# Reading an antibody interface with an Ada metal-binding domain protein

The target is an Ada DNA repair metal-binding domain-containing protein from *Streptomyces*, possibly just one domain of it. Its site consists mostly of loops, mixing aromatic and charged side chains.

Target: MEDHLSRLDALRFARRVFADHTARQLATIDQWIADEERRETERRQGDLTRPPAPDWLLEVGLNRDHAVYVHRGDCWNAGKRSRGVDEAGARQALADGVVACPHCRPDMV

Starting antibody Fv: VH: QVQLVQSGAEVKKPGSSVKVSCKASGYNLRDLHISWVRQAPGQGLEYLGYIGFWRLYSNYNDKFKGRVTITADKSTSTAYMELSSLRSEDTAVYYCARFPKRLKPHEPAVWGQGTMVTVSS VL: DVVMTQSPLSLPVTLGQPASISCRSSQSLLDADGDTLLYWFQQRPGQSPRRLIYKASNRDSGVPDRFSGSGSGTDFTLKISRVEAEDVGVYYCMQNLHFPETFGQGTKLEIK

Modelled complex:
Amino acid sequence: MEDHLSRLDALRFARRVFADHTARQLATIDQWIADEERRETERRQGDLTRPPAPDWLLEVGLNRDHAVYVHRGDCWNAGKRSRGVDEAGARQALADGVVACPHCRPDMV
Amino acid sequence: QVQLVQSGAEVKKPGSSVKVSCKASGYNLRDLHISWVRQAPGQGLEYLGYIGFWRLYSNYNDKFKGRVTITADKSTSTAYMELSSLRSEDTAVYYCARFPKRLKPHEPAVWGQGTMVTVSS
Amino acid sequence: DVVMTQSPLSLPVTLGQPASISCRSSQSLLDADGDTLLYWFQQRPGQSPRRLIYKASNRDSGVPDRFSGSGSGTDFTLKISRVEAEDVGVYYCMQNLHFPETFGQGTKLEIK
């Protein structure tokens, strides 16, 4: 009596071992995909929930003693000490003599 | 990994218009500004203007006397530059470029491959 | 407009020798934060320009350390400590403190 290993039984065992190994590898890859999908979702949600950029910026100088420039809110030359203002604040700053940024030219729109 | 891919070369007659496209990839549109620069054959670089994708605010070099219009389409991440009333001296390679914001200066400055526009009768 | 003036406009150099390119602006390029908004670009034959230096002295990623920028106010210099064959092309300074951006005329570097 061959009690444990026909050639067919050995092949079936080998197939099961391979299938189990492959299933574990696929589960790992599926986990990496899920992690990356979650990261993309978190980036997209962070972008959607980030407060809107202000329409206007008021920049103060190094001494912080007075405003130096008014910028449009998306001005790429706006400096570190820029903070958001509304349109009324920007217009008041321009009326008070704060300089319009020479690059984004907010007074010419 | 950011790229700017421009539309193909154009041959135009004087008095007509040309519209060049620049498709941006790999950018957050909230922070994207696209500039347009041209270079006549054998000549230096000349700045035309820019557009910011977030507010669609554009600014034009006054030297072009209102002949240049720069627009963008957020849904396709594409900027456009249209130059009207073409003259033979408008023959040039037209580049789009992304220059980083002042507070993020280490980010790459990227240029499109250029679009040759030839204006001849 | 801010005028950017480069010299020399033509620069023949022997391989391995230093090269120096001057750029002068008609106005100060110093912003309210103390940053100098002066940039250097390289354009190799048949290619789009490539930025080398930002804010007068900062080398871009991937730019060889033989390139260096210096200067402040209105006077700026790009130096190449040892010129290599791949450095052939036209070099431009640019400012973006005042719209419109303006470029120098370009300096054509050639191997003699």
């Amino acid at each position: 009596m061959e009690d444990h290993l026909s050639r067919l039984d050995a092949l079936r065992f080998a197939r099961r071992v391979f299938a189990d190994h492959t299933a574990r590898q696929l589960a790992t890859i599926d986990q990496w995909i899920a992690d990356e999908e979650r990261r993309e979702t978190e980036r997209r949600q962070g972008d959607l929930t980030r407060p809107p950029a202000p329409d206007w910026l008021l920049e103060v100088g190094l001494n912080r003693d007075h405003a130096v420039y008014v910028h449009r809110g998306d001005c790429w030359n706006a400096g570190k000490r820029s903070r958001g203002v509304d349109e009324a604040g920007a217009r008041q700053a321009l009326a008070d003599g704060v300089v319009a940024c020479p690059h984004c030219r907010p007074d010419m729109v | 990994q950011v790229q700017l891919v421009q539309s193909g070369a154009e041959v135009k007659k004087p008095g007509s218009s040309v519209k060049v496209s620049c498709k941006a990839s790999g950018y957050n549109l909230r922070d994207l500004h696209i500039s347009w620069v041209r270079q006549a054959p054998g000549q230096g670089l000349e700045y035309l203007g820019y557009i910011g994708f977030w507010r669609l605010y554009s600014n034009y070099n006054d030297k072009f006397k209102g002949r240049v219009t720069i627009t963008a389409d957020k849904s396709t991440s594409t900027a456009y530059m249209e130059l009207s009333s073409l003259r033979s001296e408008d023959t040039a390679v037209y580049y789009c470029a992304r220059f980083p914001k002042r507070l993020k200066p280490h980010e790459p400055a990227v240029w499109g491959q250029g679009t040759m526009v030839t204006v001849s009768s | 407009d801010v005028v950017m003036t480069q010299s020399p406009l033509s620069l023949p150099v022997t391989l391995g020798q230093p090269a120096s390119i001057s750029c002068r602006s008609s106005q100060s390029l110093l912003d309210a934060d103390g940053d100098t908004l002066l940039y250097w670009f390289q354009q190799r034959p048949g290619q789009s320009p490539r930025r080398l230096i930002y804010k007068a002295s900062n080398r871009d990623s991937g730019v060889p350390d033989r390139f260096s920028g210096s200067g402040s106010g209105t006077d700026f210099t790009l130096k190449i400590s040892r010129v290599e064959a791949e450095d052939v092309g036209v070099y431009y300074c640019m400012q973006n403190l005042h719209f419109p951006e303006t470029f120098g005329q370009g300096t054509k570097l050639e191997i003699k």

Numbering is sequential along each chain, and residues without a heavy-chain or light-chain label are the target's. Every structure and binding outcome here comes from computation, not experiment. Each mutant is compared with its parent, the best design so far.

## Serine in place of heavy-chain Tyr50, alanine in place of light-chain Asp33

The tyrosine rests against Trp76 and His103; the aspartate pairs with Arg81, near like-charged Glu59. How would you characterise the binding outcome?

Prediction: Impaired binding. No reliable pose emerges, so lost ring packing and charge pairing are only possible causes.

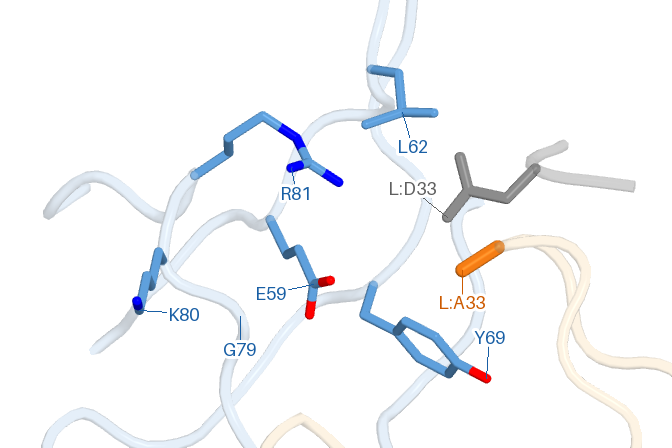
Alanine (new, orange) replaces light-chain Asp33 (old, gray) near target Glu59 and Arg81 (blue). The close-ups each come from a single predicted structure, whose polar contacts are dashed; the discussion ignores those that don't recur across predictions.

## Threonine in place of light-chain Asn96

This CDR-L3 asparagine hydrogen-bonds to Asn77 through its backbone. Which binds more strongly, mutant or parent?

Prediction: The mutant appears stronger and becomes the parent. The bond persists, while heavy-chain Tyr50 and Asn59 gain bonds to the His103 and Pro102 backbones, respectively. Some light-chain contacts with Pro102 disappear, suggesting that the interface resettles.

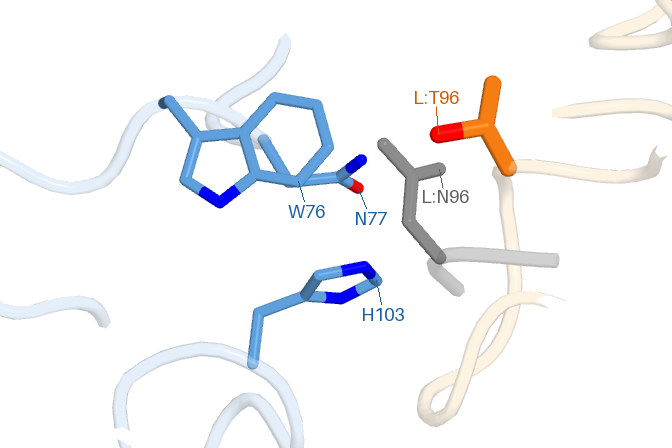
Threonine replaces light-chain Asn96 near Trp76, Asn77 and His103.

## Phenylalanine and proline in place of heavy-chain Tyr57 and Arg102, asparagine in place of light-chain Thr96

The tyrosine contacts Arg72 and Cys104, and the threonine Asn77. The CDR-H3 arginine pairs with Glu59 and follows Trp76 through Gly79. True or false: this mutant binds less well than the parent.

Prediction: True, far less well, with no dependable pose. Proline lacks both charge and a backbone NH, which may matter, but the mutations are not separated.

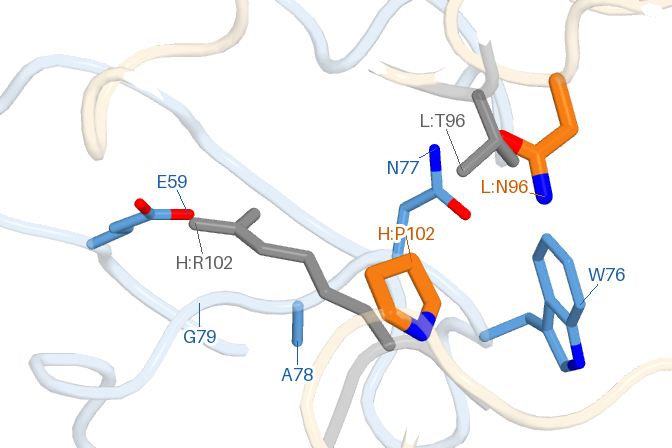
Proline replaces heavy-chain Arg102 and asparagine replaces light-chain Thr96, with Glu59, Trp76 and Asn77 shown.

## Asparagine in place of heavy-chain Lys101, serine in place of light-chain Ala32

The lysine lies against Trp76; the CDR-L1 alanine only grazes Glu59, Gly61, Leu62 and Val68. How does recognition change?

Prediction: Recognition improves, and both mutations carry forward. Asparagine still meets Trp76, serine hydrogen-bonds to Glu59 and backbone-to-backbone with Leu62, and light-chain Asp35 gains a salt bridge to Lys80. The new hydroxyl plausibly helps, though either mutation could be responsible.

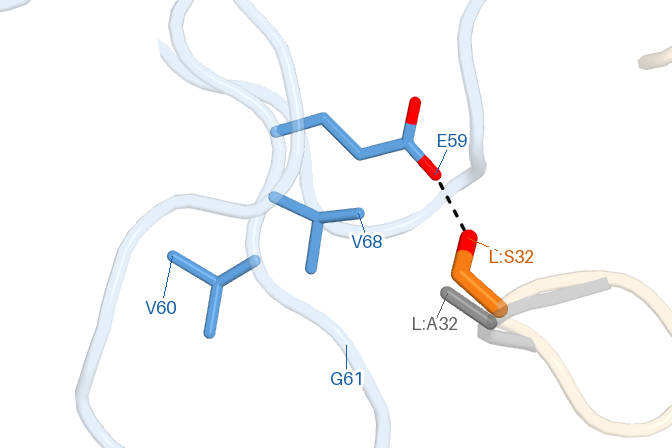
Serine replaces light-chain Ala32 near Glu59 and Val68.

## Serine and tyrosine in place of heavy-chain Arg102 and Leu103, aspartate in place of light-chain Leu97

The arginine pairs with Glu59, its neighbouring leucine meets Gly79 and Lys80, and the light-chain leucine brushes Asn77 and His103. What is the binding outcome?

Prediction: Greatly impaired binding. The pose is uncertain; removing a positive charge while adding a negative one may be unfavourable here.

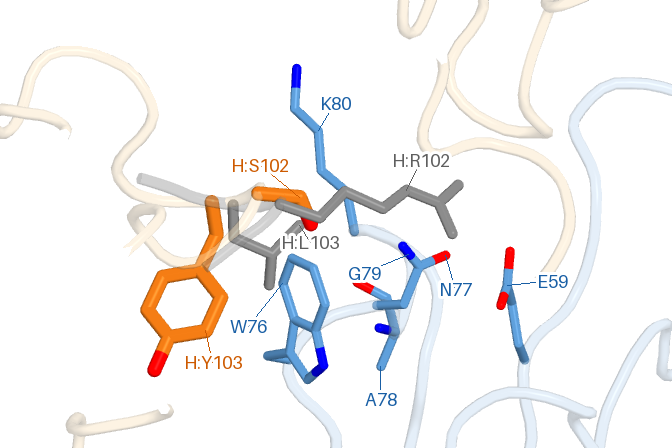
Serine and tyrosine replace heavy-chain Arg102 and Leu103, overlaid on the earlier pose near Glu59 and Lys80.

## Glutamate in place of heavy-chain Leu103, tyrosine and isoleucine in place of light-chain Phe99 and Glu101

The leucine meets Gly79 and Lys80. In CDR-L3, phenylalanine covers Pro102 and His103, while the existing glutamate touches Trp76 and hydrogen-bonds to His103. Does mutant or parent rank higher?

Prediction: The mutant appears stronger and becomes the parent. The new glutamate merely skims Ala78 and Gly79, tyrosine keeps the ring contacts, and isoleucine meets Trp76 without bonding to His103. Light-chain Thr96 gains Trp76 contact, and the light-chain Leu97 backbone bonds to His103. Less polar surroundings may suit Trp76, but no single mutation earns the credit.

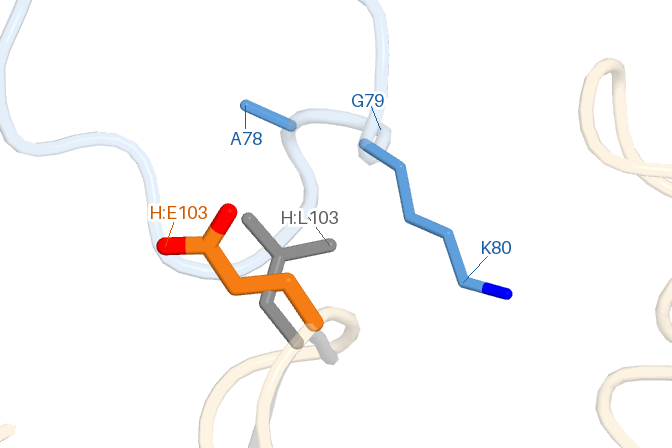
Glutamate replaces heavy-chain Leu103 near Ala78, Gly79 and Lys80.

## Proline in place of light-chain Asp33

Still near Glu59, the aspartate pairs with Arg81 and bonds to the Lys80 backbone. True or false: this mutation weakens binding.

Prediction: True, greatly. Proline touches Glu59 but loses those interactions, and light-chain Ser32 loses its bonds to Glu59 and Leu62. The rigid ring probably distorts CDR-L1.

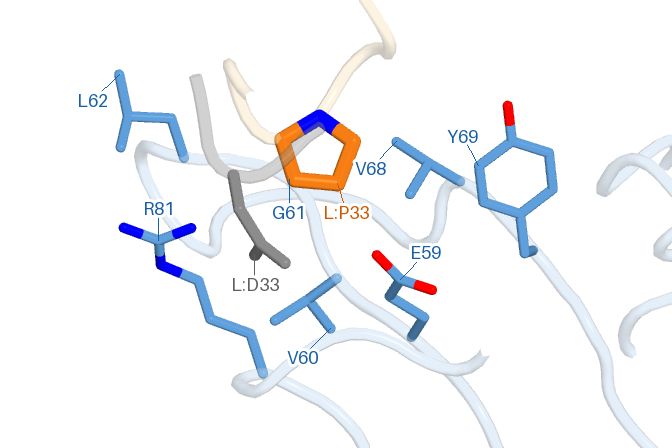
Proline replaces light-chain Asp33 near Glu59, Leu62 and Arg81.

## Tyrosine and serine in place of heavy-chain Arg55 and Arg102, arginine in place of light-chain Asp33

All form salt bridges: the first arginine with Asp55 and Asp74, the second with Glu59, the aspartate with Arg81. How is recognition altered?

Prediction: Recognition worsens sharply, leaving no trustworthy pose. Collective loss of charge complementarity is a likely cause.

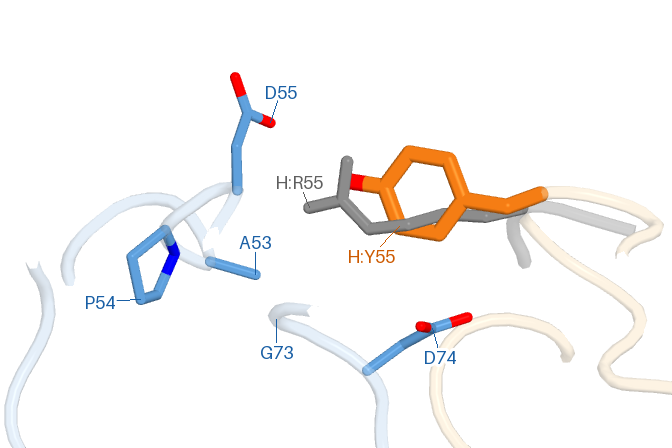
Tyrosine replaces heavy-chain Arg55, overlaid on the earlier pose near Asp55 and Asp74.

## Phenylalanine in place of heavy-chain Tyr57

This CDR-H2 tyrosine lies against Arg72 and Cys104, bonding to the latter's backbone. How would you characterise the outcome?

Prediction: Essentially unchanged binding, so the parent stays. Phenylalanine keeps the packing without the bond, and heavy-chain Asp31 gains a salt bridge to Arg50. The hydroxyl seems dispensable.

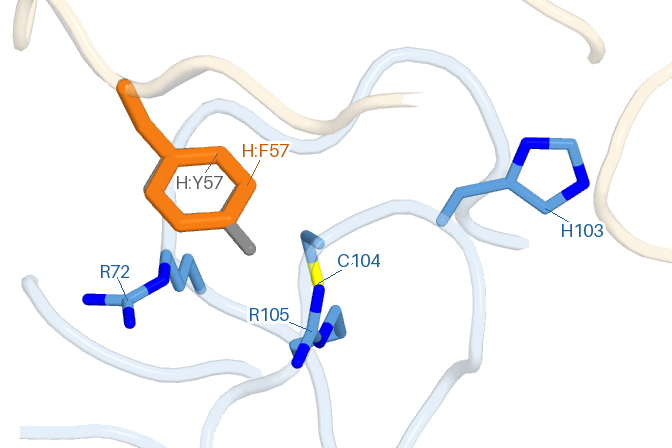
Phenylalanine replaces heavy-chain Tyr57 near Arg72 and Cys104, with the parent overlaid.

## Tyrosine, asparagine and lysine in place of heavy-chain His33, Tyr57 and Arg102

The histidine contacts Asp74 and Trp76, the tyrosine Arg72 and Cys104, and the arginine Glu59 and Trp76 through Gly79. Which binds more strongly, mutant or parent?

Prediction: The parent, by far. The new tyrosine adds a bond to the Cys75 backbone, but asparagine makes no lasting contact, and lysine stays on the loop without pairing with Glu59. These losses probably outweigh the gain.

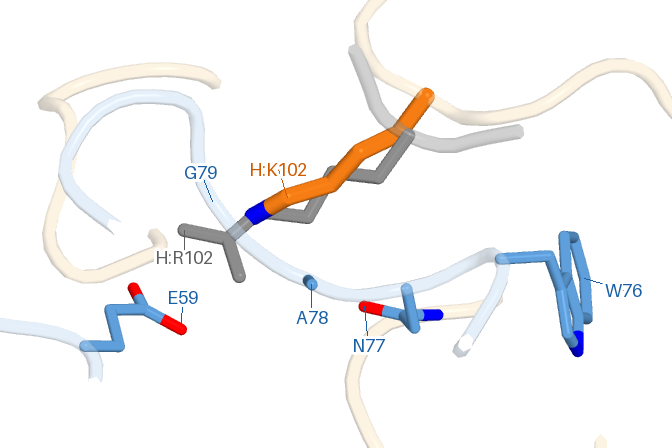
Lysine replaces heavy-chain Arg102 near Glu59, Trp76 and Asn77.

## Serine in place of heavy-chain Tyr50

The tyrosine presses against Trp76 and His103 and bonds to the His103 backbone. True or false: this mutation alone weakens binding.

Prediction: True. Serine holds no steady contact, and heavy-chain Asn59 loses its packing against Arg105. Serine is presumably too short to reach the target's rings.

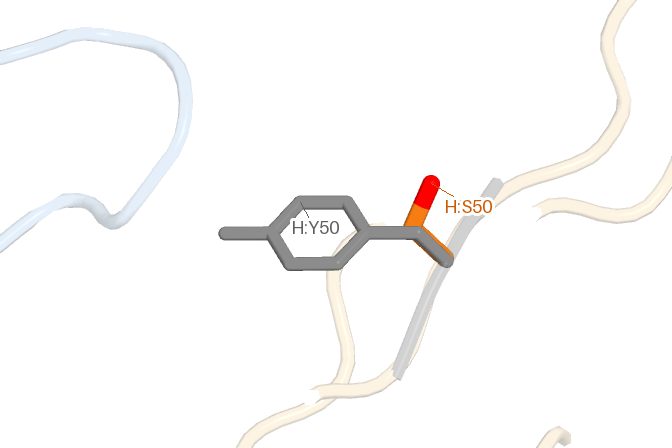
Serine replaces heavy-chain Tyr50, with the parent overlaid and no target residue close enough to draw.

## Methionine in place of heavy-chain Asn59

The asparagine hydrogen-bonds to Arg105 and the backbones of Pro102 and His103. What happens to recognition?

Prediction: Recognition worsens. Methionine touches His103 and Arg105 but makes none of those bonds, suggesting that this exposed backbone prefers a polar partner.

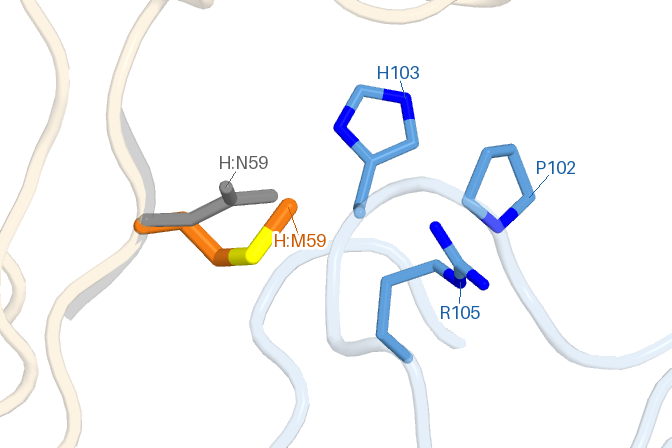
Methionine replaces heavy-chain Asn59 near Pro102, His103 and Arg105, with the parent overlaid.

## Alanine, asparagine and phenylalanine in place of light-chain Ser32, Asp33 and Tyr99

The serine bonds to Glu59 and Leu62, the aspartate holds Lys80 and Arg81, and the tyrosine covers Pro102 and His103. What is the binding outcome?

Prediction: Greatly impaired binding. Alanine meets Val68 and Tyr69, asparagine hydrogen-bonds to Glu59 and Arg81, and phenylalanine bonds backbone-to-backbone with Pro102. These contacts apparently cannot offset losing the Arg81 salt bridge, the serine's bonds and the backbone bond from heavy-chain Arg102 to Trp76.

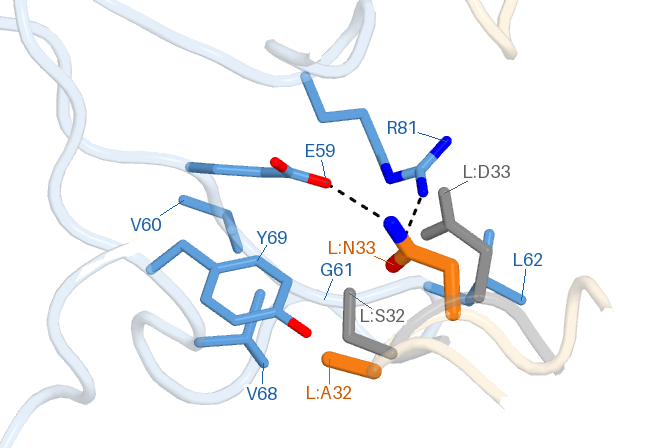
Alanine and asparagine replace light-chain Ser32 and Asp33 near Glu59, Tyr69 and Arg81, with the parent overlaid.

## Valine and asparagine in place of heavy-chain Tyr50 and Arg55

The tyrosine meets Trp76 and His103; the arginine pairs with Asp55 and Asp74. How does this mutant rank against the parent?

Prediction: The parent binds more strongly. Valine scarcely reaches Trp76, and asparagine hydrogen-bonds to Asp74 but forms no salt bridge. Either loss could explain the decline.

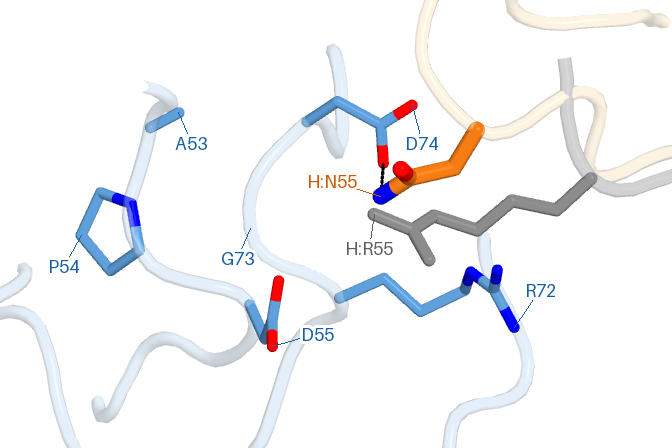
Asparagine replaces heavy-chain Arg55 near Asp55 and Asp74.

## What the predictions favour

The best design carries heavy-chain Asn101 and Glu103 with light-chain Ser32, Thr96, Tyr99 and Ile101. It is predicted to bind far better than the start, with moderate confidence in the modelled interface.

Best design: VH: QVQLVQSGAEVKKPGSSVKVSCKASGYNLRDLHISWVRQAPGQGLEYLGYIGFWRLYSNYNDKFKGRVTITADKSTSTAYMELSSLRSEDTAVYYCARFPNREKPHEPAVWGQGTMVTVSS VL: DVVMTQSPLSLPVTLGQPASISCRSSQSLLDSDGDTLLYWFQQRPGQSPRRLIYKASNRDSGVPDRFSGSGSGTDFTLKISRVEAEDVGVYYCMQTLHYPITFGQGTKLEIK

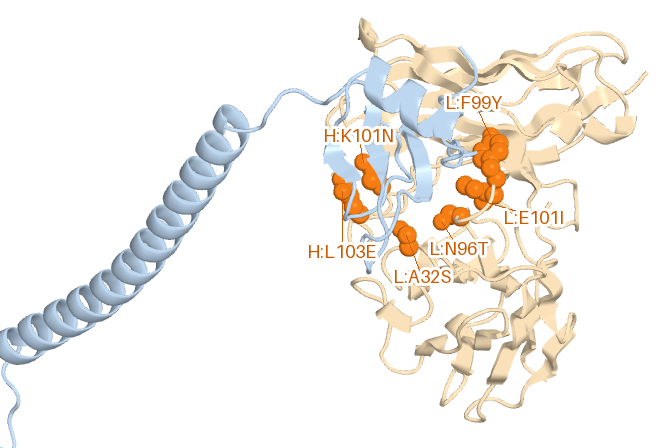
The whole complex shows the target in pale blue, the binder in pale orange and side chains changed from the start as orange spheres.

The predictions favour matched charges: heavy-chain Arg55 facing Asp55 and Asp74, heavy-chain Arg102 facing Glu59, and light-chain Asp33 and Asp35 facing Arg81 and Lys80. Support for the arginines comes only from combined mutations.

Around Trp76 and His103, they favour aromatic heavy-chain Tyr50, compact light-chain Thr96 and possibly nonpolar light-chain Ile101. Hydrogen-bonding side chains suit heavy-chain position 59 and probably light-chain position 32, while either tyrosine or phenylalanine serves at heavy-chain position 57.

They disfavour shrinking heavy-chain Tyr50, making heavy-chain Asn59 nonpolar, putting proline in place of light-chain Asp33, and combinations that break the salt bridges.